Side-chain swaps in a minibinder against a barstar domain protein

The target is a bacterial protein containing a barstar (barnase inhibitor) domain. Its site pairs an acidic helical face with a neighbouring patch of tryptophan and leucine side chains.

Target sequence: MKDFYVGFEGEPEIRFVVNGVGVPEQVLRIWDGYFDAIVERIELESGQWTGLALPYHLHEGWYDGAPWKVPDLVHVLGQWRRIRTAGLSPQCLEVHAAVLELLNTAVECNAEVWISEE

Starting binder, 93 residues: GIKEVLLGFLDDLIEAVEEGAKTSPALKEVLEDAKKKREEVEAKPSLTEYQVSRARRQVAHRAYGIMLRHGFEDLAKILYNLVLKYVQADKAQ

Initially, binder helix 3 meets target Asp32, Asp36 and Glu40, while helix 4 covers target Leu44, Trp49 and Leu58. All structures and binding outcomes are computed, and none has been checked by experiment. Each candidate carries swaps in the parent sequence, the best binder so far, and replaces it only by coming out ahead.

Candidate 1. Swapping Arg57 to Met, Tyr64 to Gln and Arg69 to Lys is predicted to impair binding severely. No reliable pose emerges, so explanations rest on the parent's contacts. Methionine cannot form Arg57's salt bridges to target Asp36 and Glu40, a likely cost, though the other swaps may contribute.

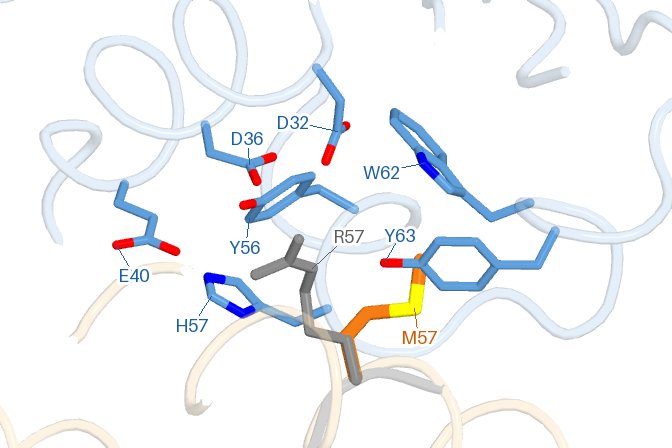
Arg57 to Met on the parent's pose, with the old side chain gray, the new one orange and target residues, including Asp36, Glu40 and Tyr56, blue. These views use one predicted model apiece and draw its polar contacts as dashes; the discussion ignores those that don't recur across predictions.

Candidate 2. With Tyr50 to Leu, Val83 to Glu and Lys91 to Arg, the design comes out behind in the prediction. Its placement is uncertain, but leucine lacks the hydroxyl for bonding to target Asp32, and glutamate would bring charge against target Trp49 and Leu58.

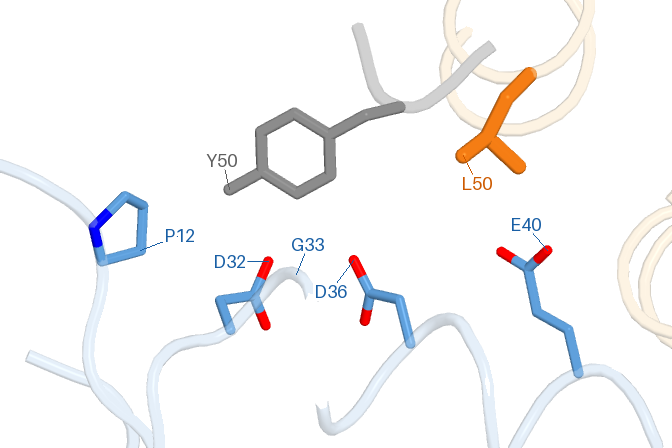
Tyr50 to Leu, overlaid on the parent's pose near target Asp32 and Gly33.

Candidate 3. Tyr50 to Asn, Gly65 to Asn and Val83 to Arg are predicted to destabilize the complex greatly, leaving no dependable pose. Plausible causes include removing the ring that rests on target Asp32 and Gly33 and replacing a small hydrophobic contact with a long, charged side chain.

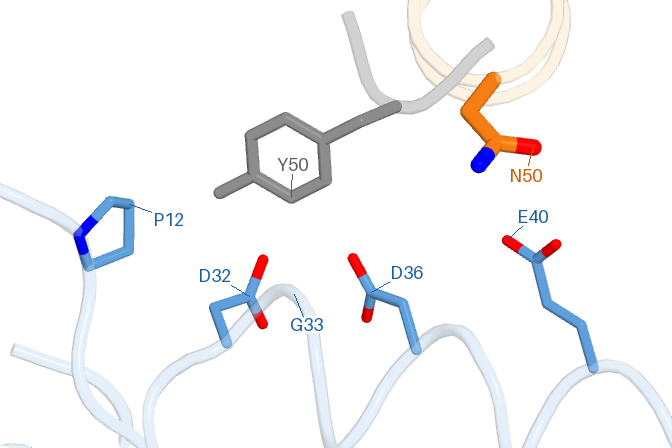
Tyr50 to Asn, overlaid on the parent's pose near target Asp32 and Gly33.

Candidate 4. After Ala60 to Glu, Arg69 to His and Tyr80 to Phe, the modelled interface deteriorates. The new contacts are unresolved. Phenylalanine cannot keep Tyr80's hydrogen bond to the target Trp49 backbone, and histidine probably weakens the salt bridge to target Glu60.

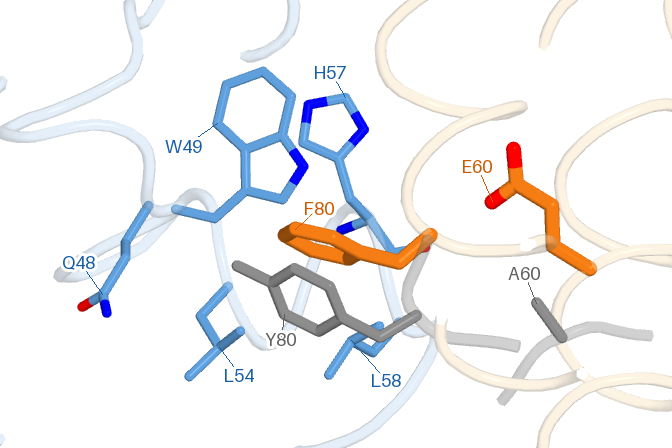
Tyr80 to Phe and Ala60 to Glu, with target Trp49, His57 and Leu58.

Candidate 5. His61 to Phe, Arg69 to Lys and Leu84 to Lys are predicted to impair binding. The parent's His61 hydrogen bonds to the backbone of target Tyr56, Leu58 and His59, which phenylalanine cannot do. Lys84 may also suit target Leu44 and Trp49 poorly, although no trustworthy pose confirms this.

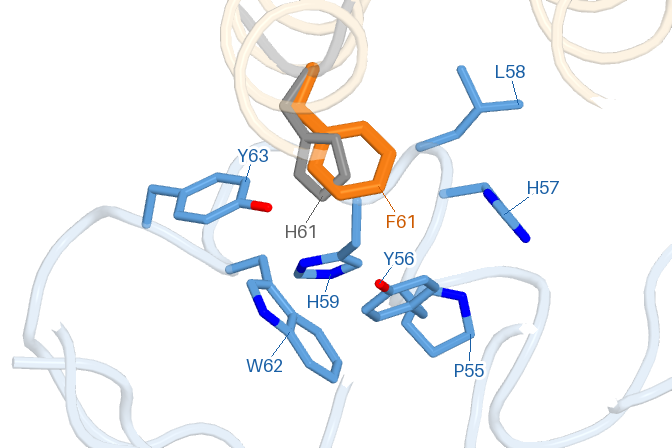
His61 to Phe, overlaid on the parent's pose near target Tyr56, Leu58 and His59.

Candidate 6. Combining Tyr64 to Phe, Tyr80 to Leu and Val87 to Phe puts the design behind in the prediction, with its docking unclear. Leucine gives up Tyr80's ring and hydrogen bond, while Phe87 may crowd target Trp49 and His57, where valine fits.

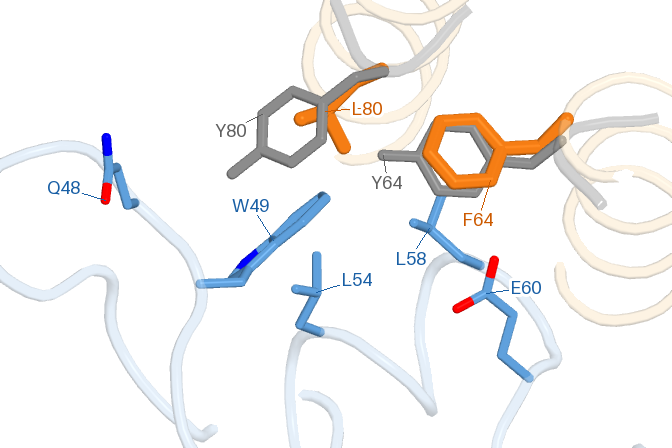
Tyr80 to Leu and Tyr64 to Phe, with target Trp49, Leu58 and Glu60.

Candidate 7. With Tyr50 to Asn, Arg57 to Ala and His61 to Leu, the modelled interface deteriorates sharply and the binder has no settled position. Helix 3 probably loses several polar anchors together, including those to target Asp36, Glu40 and the backbone around His59.

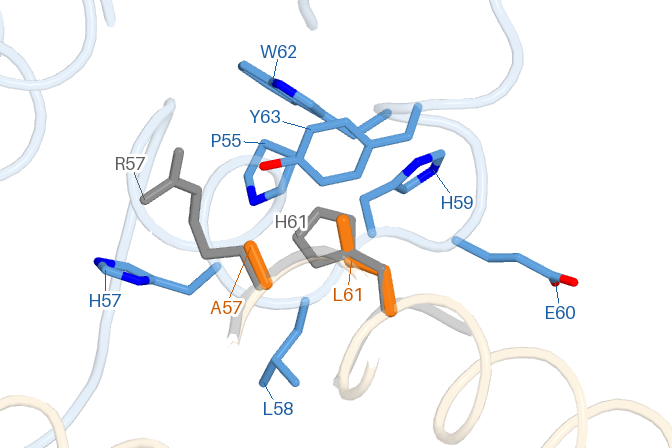
His61 to Leu and Arg57 to Ala, overlaid on the parent's pose near target Leu58 and His59.

Candidate 8. Gln58 to Val and Lys91 to Tyr are predicted to destabilize the complex. Gln58 has no consistent target partner, whereas Lys91 hydrogen bonds to the target Glu40 backbone. Losing that bond could matter, but the pose is uncertain and valine may also weaken helix 3.

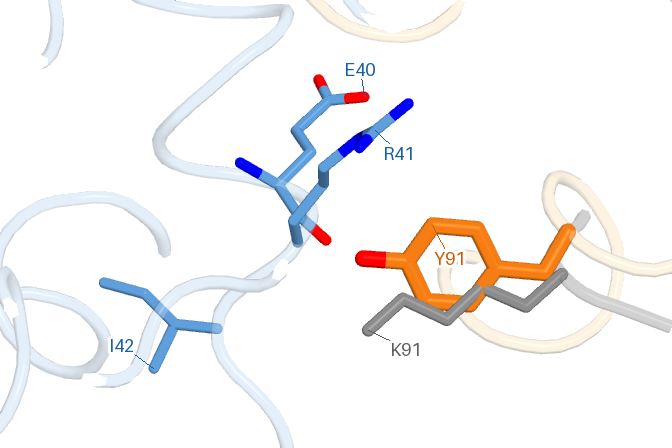
Lys91 to Tyr, overlaid on the parent's pose near target Glu40, Arg41 and Ile42.

Candidate 9. The design with Arg69 to Lys, Ala76 to Met and Leu84 to Val comes out far behind in the prediction. In the parent, Arg69 pairs with target Glu60, Leu84 lies against target Leu44 and Trp49, and Ala76 makes no lasting contact. With no reliable new pose, these contacts do not explain so large a decline.

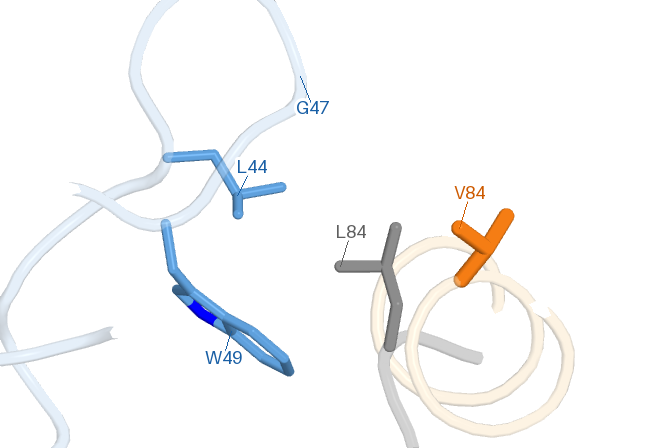
Leu84 to Val, overlaid on the parent's pose near target Leu44 and Trp49.

Candidate 10. Ser53 to Asn, Arg54 to Leu and Gly65 to Asn are predicted to impair binding. The geometry is unresolved, but leucine cannot replace Arg54's salt bridges to target Asp32 and Glu117, which probably worsens the charge match.

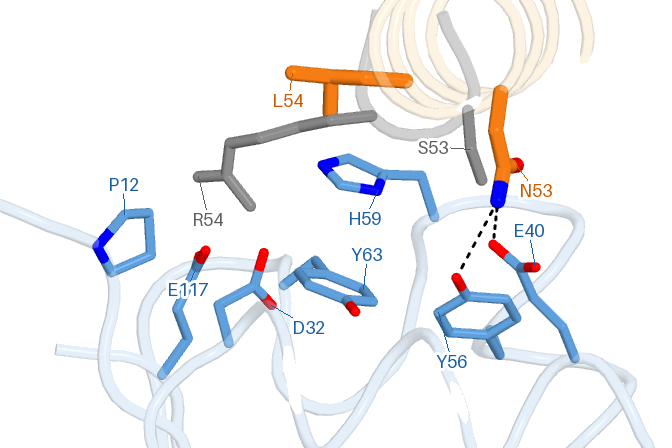
Arg54 to Leu and Ser53 to Asn, with target Asp32, Glu40 and Glu117.

Candidate 11. With Tyr50 to Trp, Leu68 to Val and Leu84 to Val, the modelled interface improves. Position 50 shifts its hydrogen bond and packing to target Asp36, plausibly using the indole NH as donor. Val84 retains contact with target Leu44 and Trp49, and position 68 still has no steady partner. No swap can be credited alone, and all three enter the parent sequence.

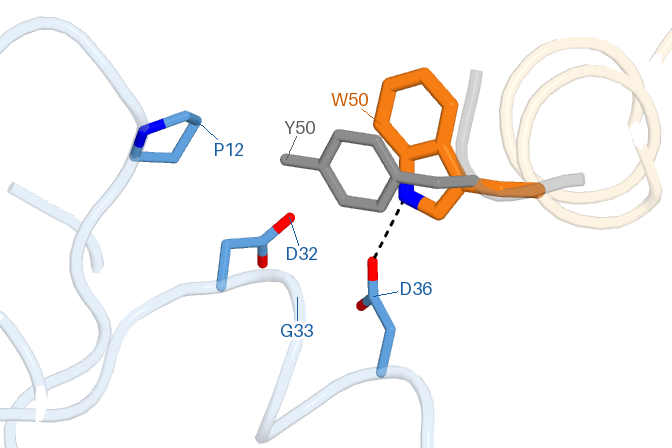
Tyr50 to Trp, with target Asp32, Gly33 and Asp36.

Candidate 12. Arg56 to Tyr, Arg57 to Lys and His61 to Glu are predicted to destabilize the complex strongly, and no clear pose remains. The parent's Arg57 now rests on target Tyr56 and His57, while His61 bonds to the target Leu58 and His59 backbone. Glutamate may break those bonds and be repelled by the acidic surface.

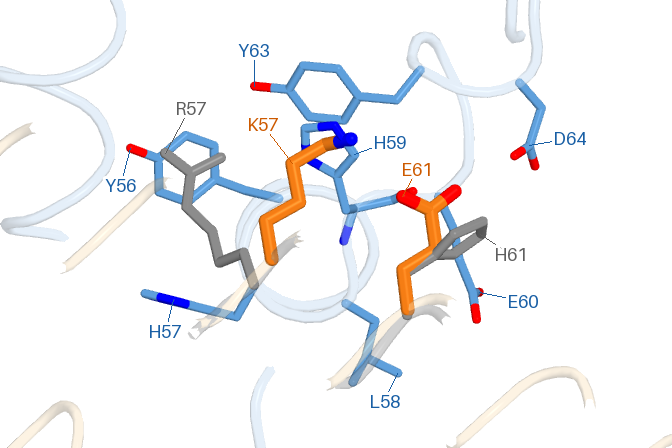
Arg57 to Lys and His61 to Glu, overlaid on the parent's pose near target Tyr56, His57 and His59.

Candidate 13. Swapping Arg54 to Lys, Arg57 to Val and Tyr80 to His leaves the design far behind in the prediction, without a dependable placement. Arg54 only grazes target Asp32 in this parent, so disturbed packing at position 57, or between position 80 and target Trp49 and Leu54, seems the likelier cause.

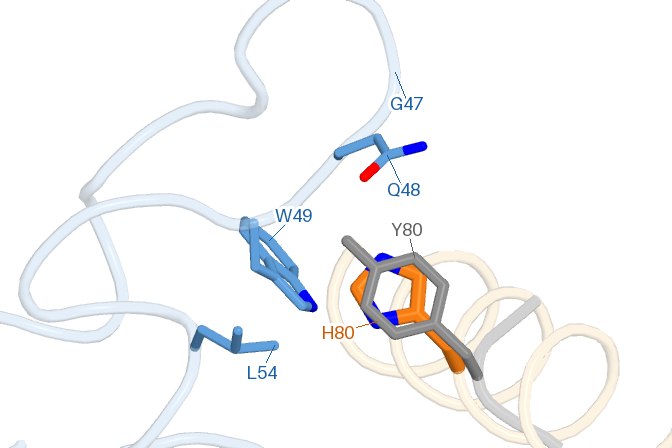
Tyr80 to His, with target Gln48, Trp49 and Leu54.

Candidate 14. Pro45 to Glu, Trp50 to Tyr and Ser53 to Arg are predicted to improve binding greatly. Tyr50 regains its hydrogen bond to target Asp32. Where serine merely brushes the surface, Arg53 lies along target Asp36 and Glu40 and forms a salt bridge with Asp36. Binder Arg57 gains a bridge to target Asp32 and leaves target His57, while loop position 45 remains without a regular contact. Better charge pairing plausibly explains the gain, and all three swaps carry forward.

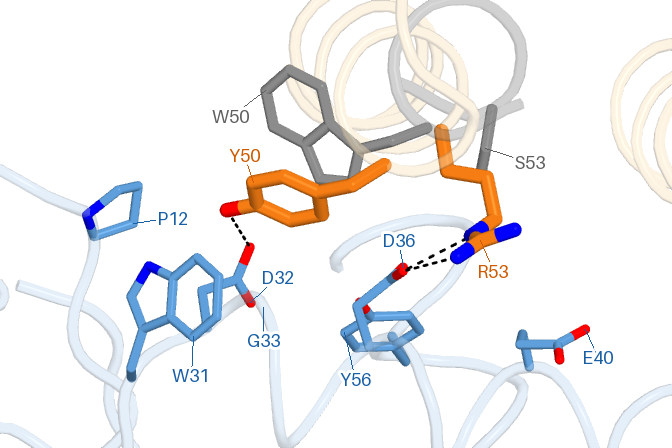
Trp50 to Tyr and Ser53 to Arg, with target Asp32, Asp36 and Glu40.

Candidate 15. After Arg53 to Leu, Ala60 to Leu and Val83 to Lys, the modelled interface deteriorates markedly. The binder cannot be placed reliably, but Leu53 forfeits the bridge to target Asp36, and Lys83 would put charge beside hydrophobic target Trp49 and Leu58.

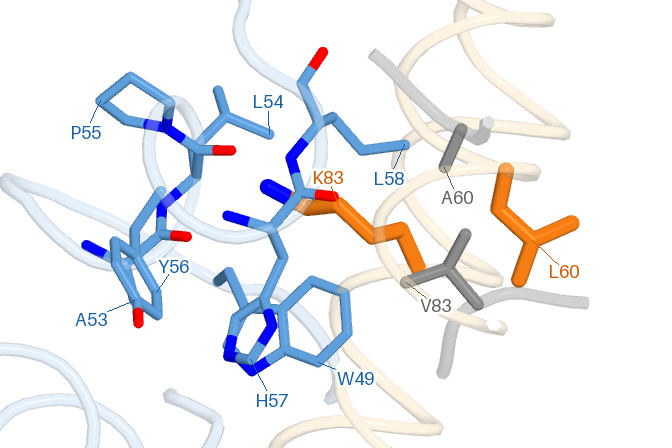
Val83 to Lys and Ala60 to Leu, overlaid on the parent's pose near target Trp49, His57 and Leu58.

Candidate 16. Asp12 to Glu, Tyr50 to Trp and Ala55 to Gly come out far behind in the prediction, with an uncertain pose. Of the replaced residues, only Tyr50 steadily touches the target, at Asp32, Gly33 and Asp36. Since candidate 11 accommodates tryptophan, its fit may depend on neighbours such as Arg53, or glycine may loosen helix 3.

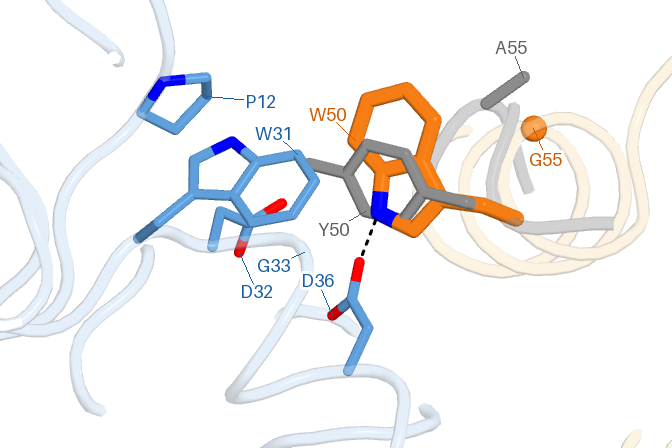
Tyr50 to Trp and Ala55 to Gly, with target Trp31, Asp32 and Asp36.

Candidate 17. Tyr50 to Val and Arg57 to Leu are predicted to impair binding severely. No convincing pose results, probably because aliphatic side chains cannot supply the hydrogen bonds and salt bridges that these positions make with target Asp32, Asp36 and Tyr56.

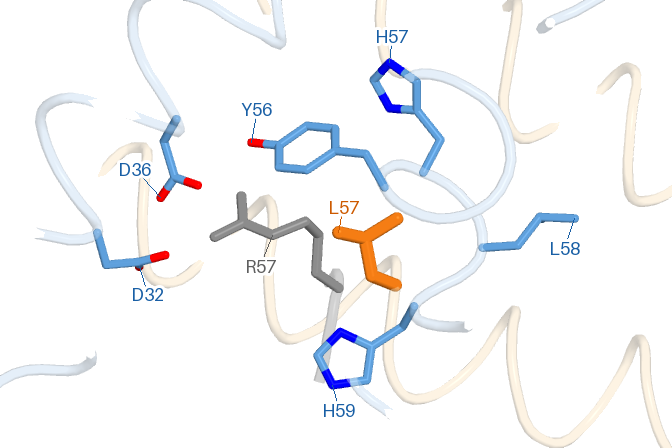
Arg57 to Leu, with target Asp32, Asp36 and Tyr56.

Candidate 18. Gly65 to Ala and Asp90 to Leu are predicted to stabilize the complex, and both are kept. Neither position holds a steady target contact before or after, so contacts do not explain the gain. Alanine may firm up helix 3, and removing aspartate may lessen repulsion from the acidic target.

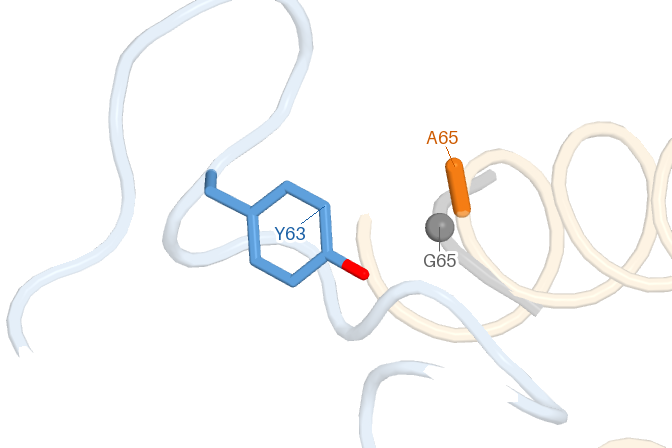
Gly65 to Ala, with target Tyr63.

Candidate 18 is the best design overall, far ahead of the start in the prediction. Its net swaps are Pro45 to Glu, Ser53 to Arg, Gly65 to Ala, Leu68 to Val, Leu84 to Val and Asp90 to Leu.

Final sequence: GIKEVLLGFLDDLIEAVEEGAKTSPALKEVLEDAKKKREEVEAKESLTEYQVRRARRQVAHRAYAIMVRHGFEDLAKILYNLVVKYVQALKAQ

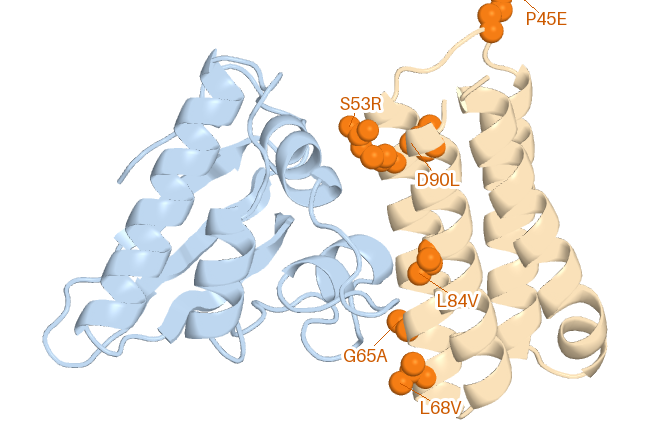
The final complex, with the target pale blue, the binder pale orange and side chains that differ from the start as orange spheres.

On binder helix 3, the predictions favor Tyr50 bonding to target Asp32, and arginines at 53, 54 and 57 pairing with the acidic cluster of target Asp32, Asp36 and Glu117. Further along, His61 bonds to the target His59 backbone, Tyr64 covers target Leu58 and Glu60, and Arg69 pairs with target Asp64. On helix 4, they favor Tyr80 for both its ring and its bond to the target Trp49 backbone, compact hydrophobic residues at 83, 84 and 87 over target Leu44, Trp49, His57 and Leu58, and Lys91 reaching the target Glu40 backbone.

The predictions disfavor replacing the arginines at 53, 54 or 57 with nonpolar residues, removing the ring at 50, replacing His61 or Tyr80, and placing charge at 83 or 84. Because every candidate combines swaps, each single-position preference remains an inference.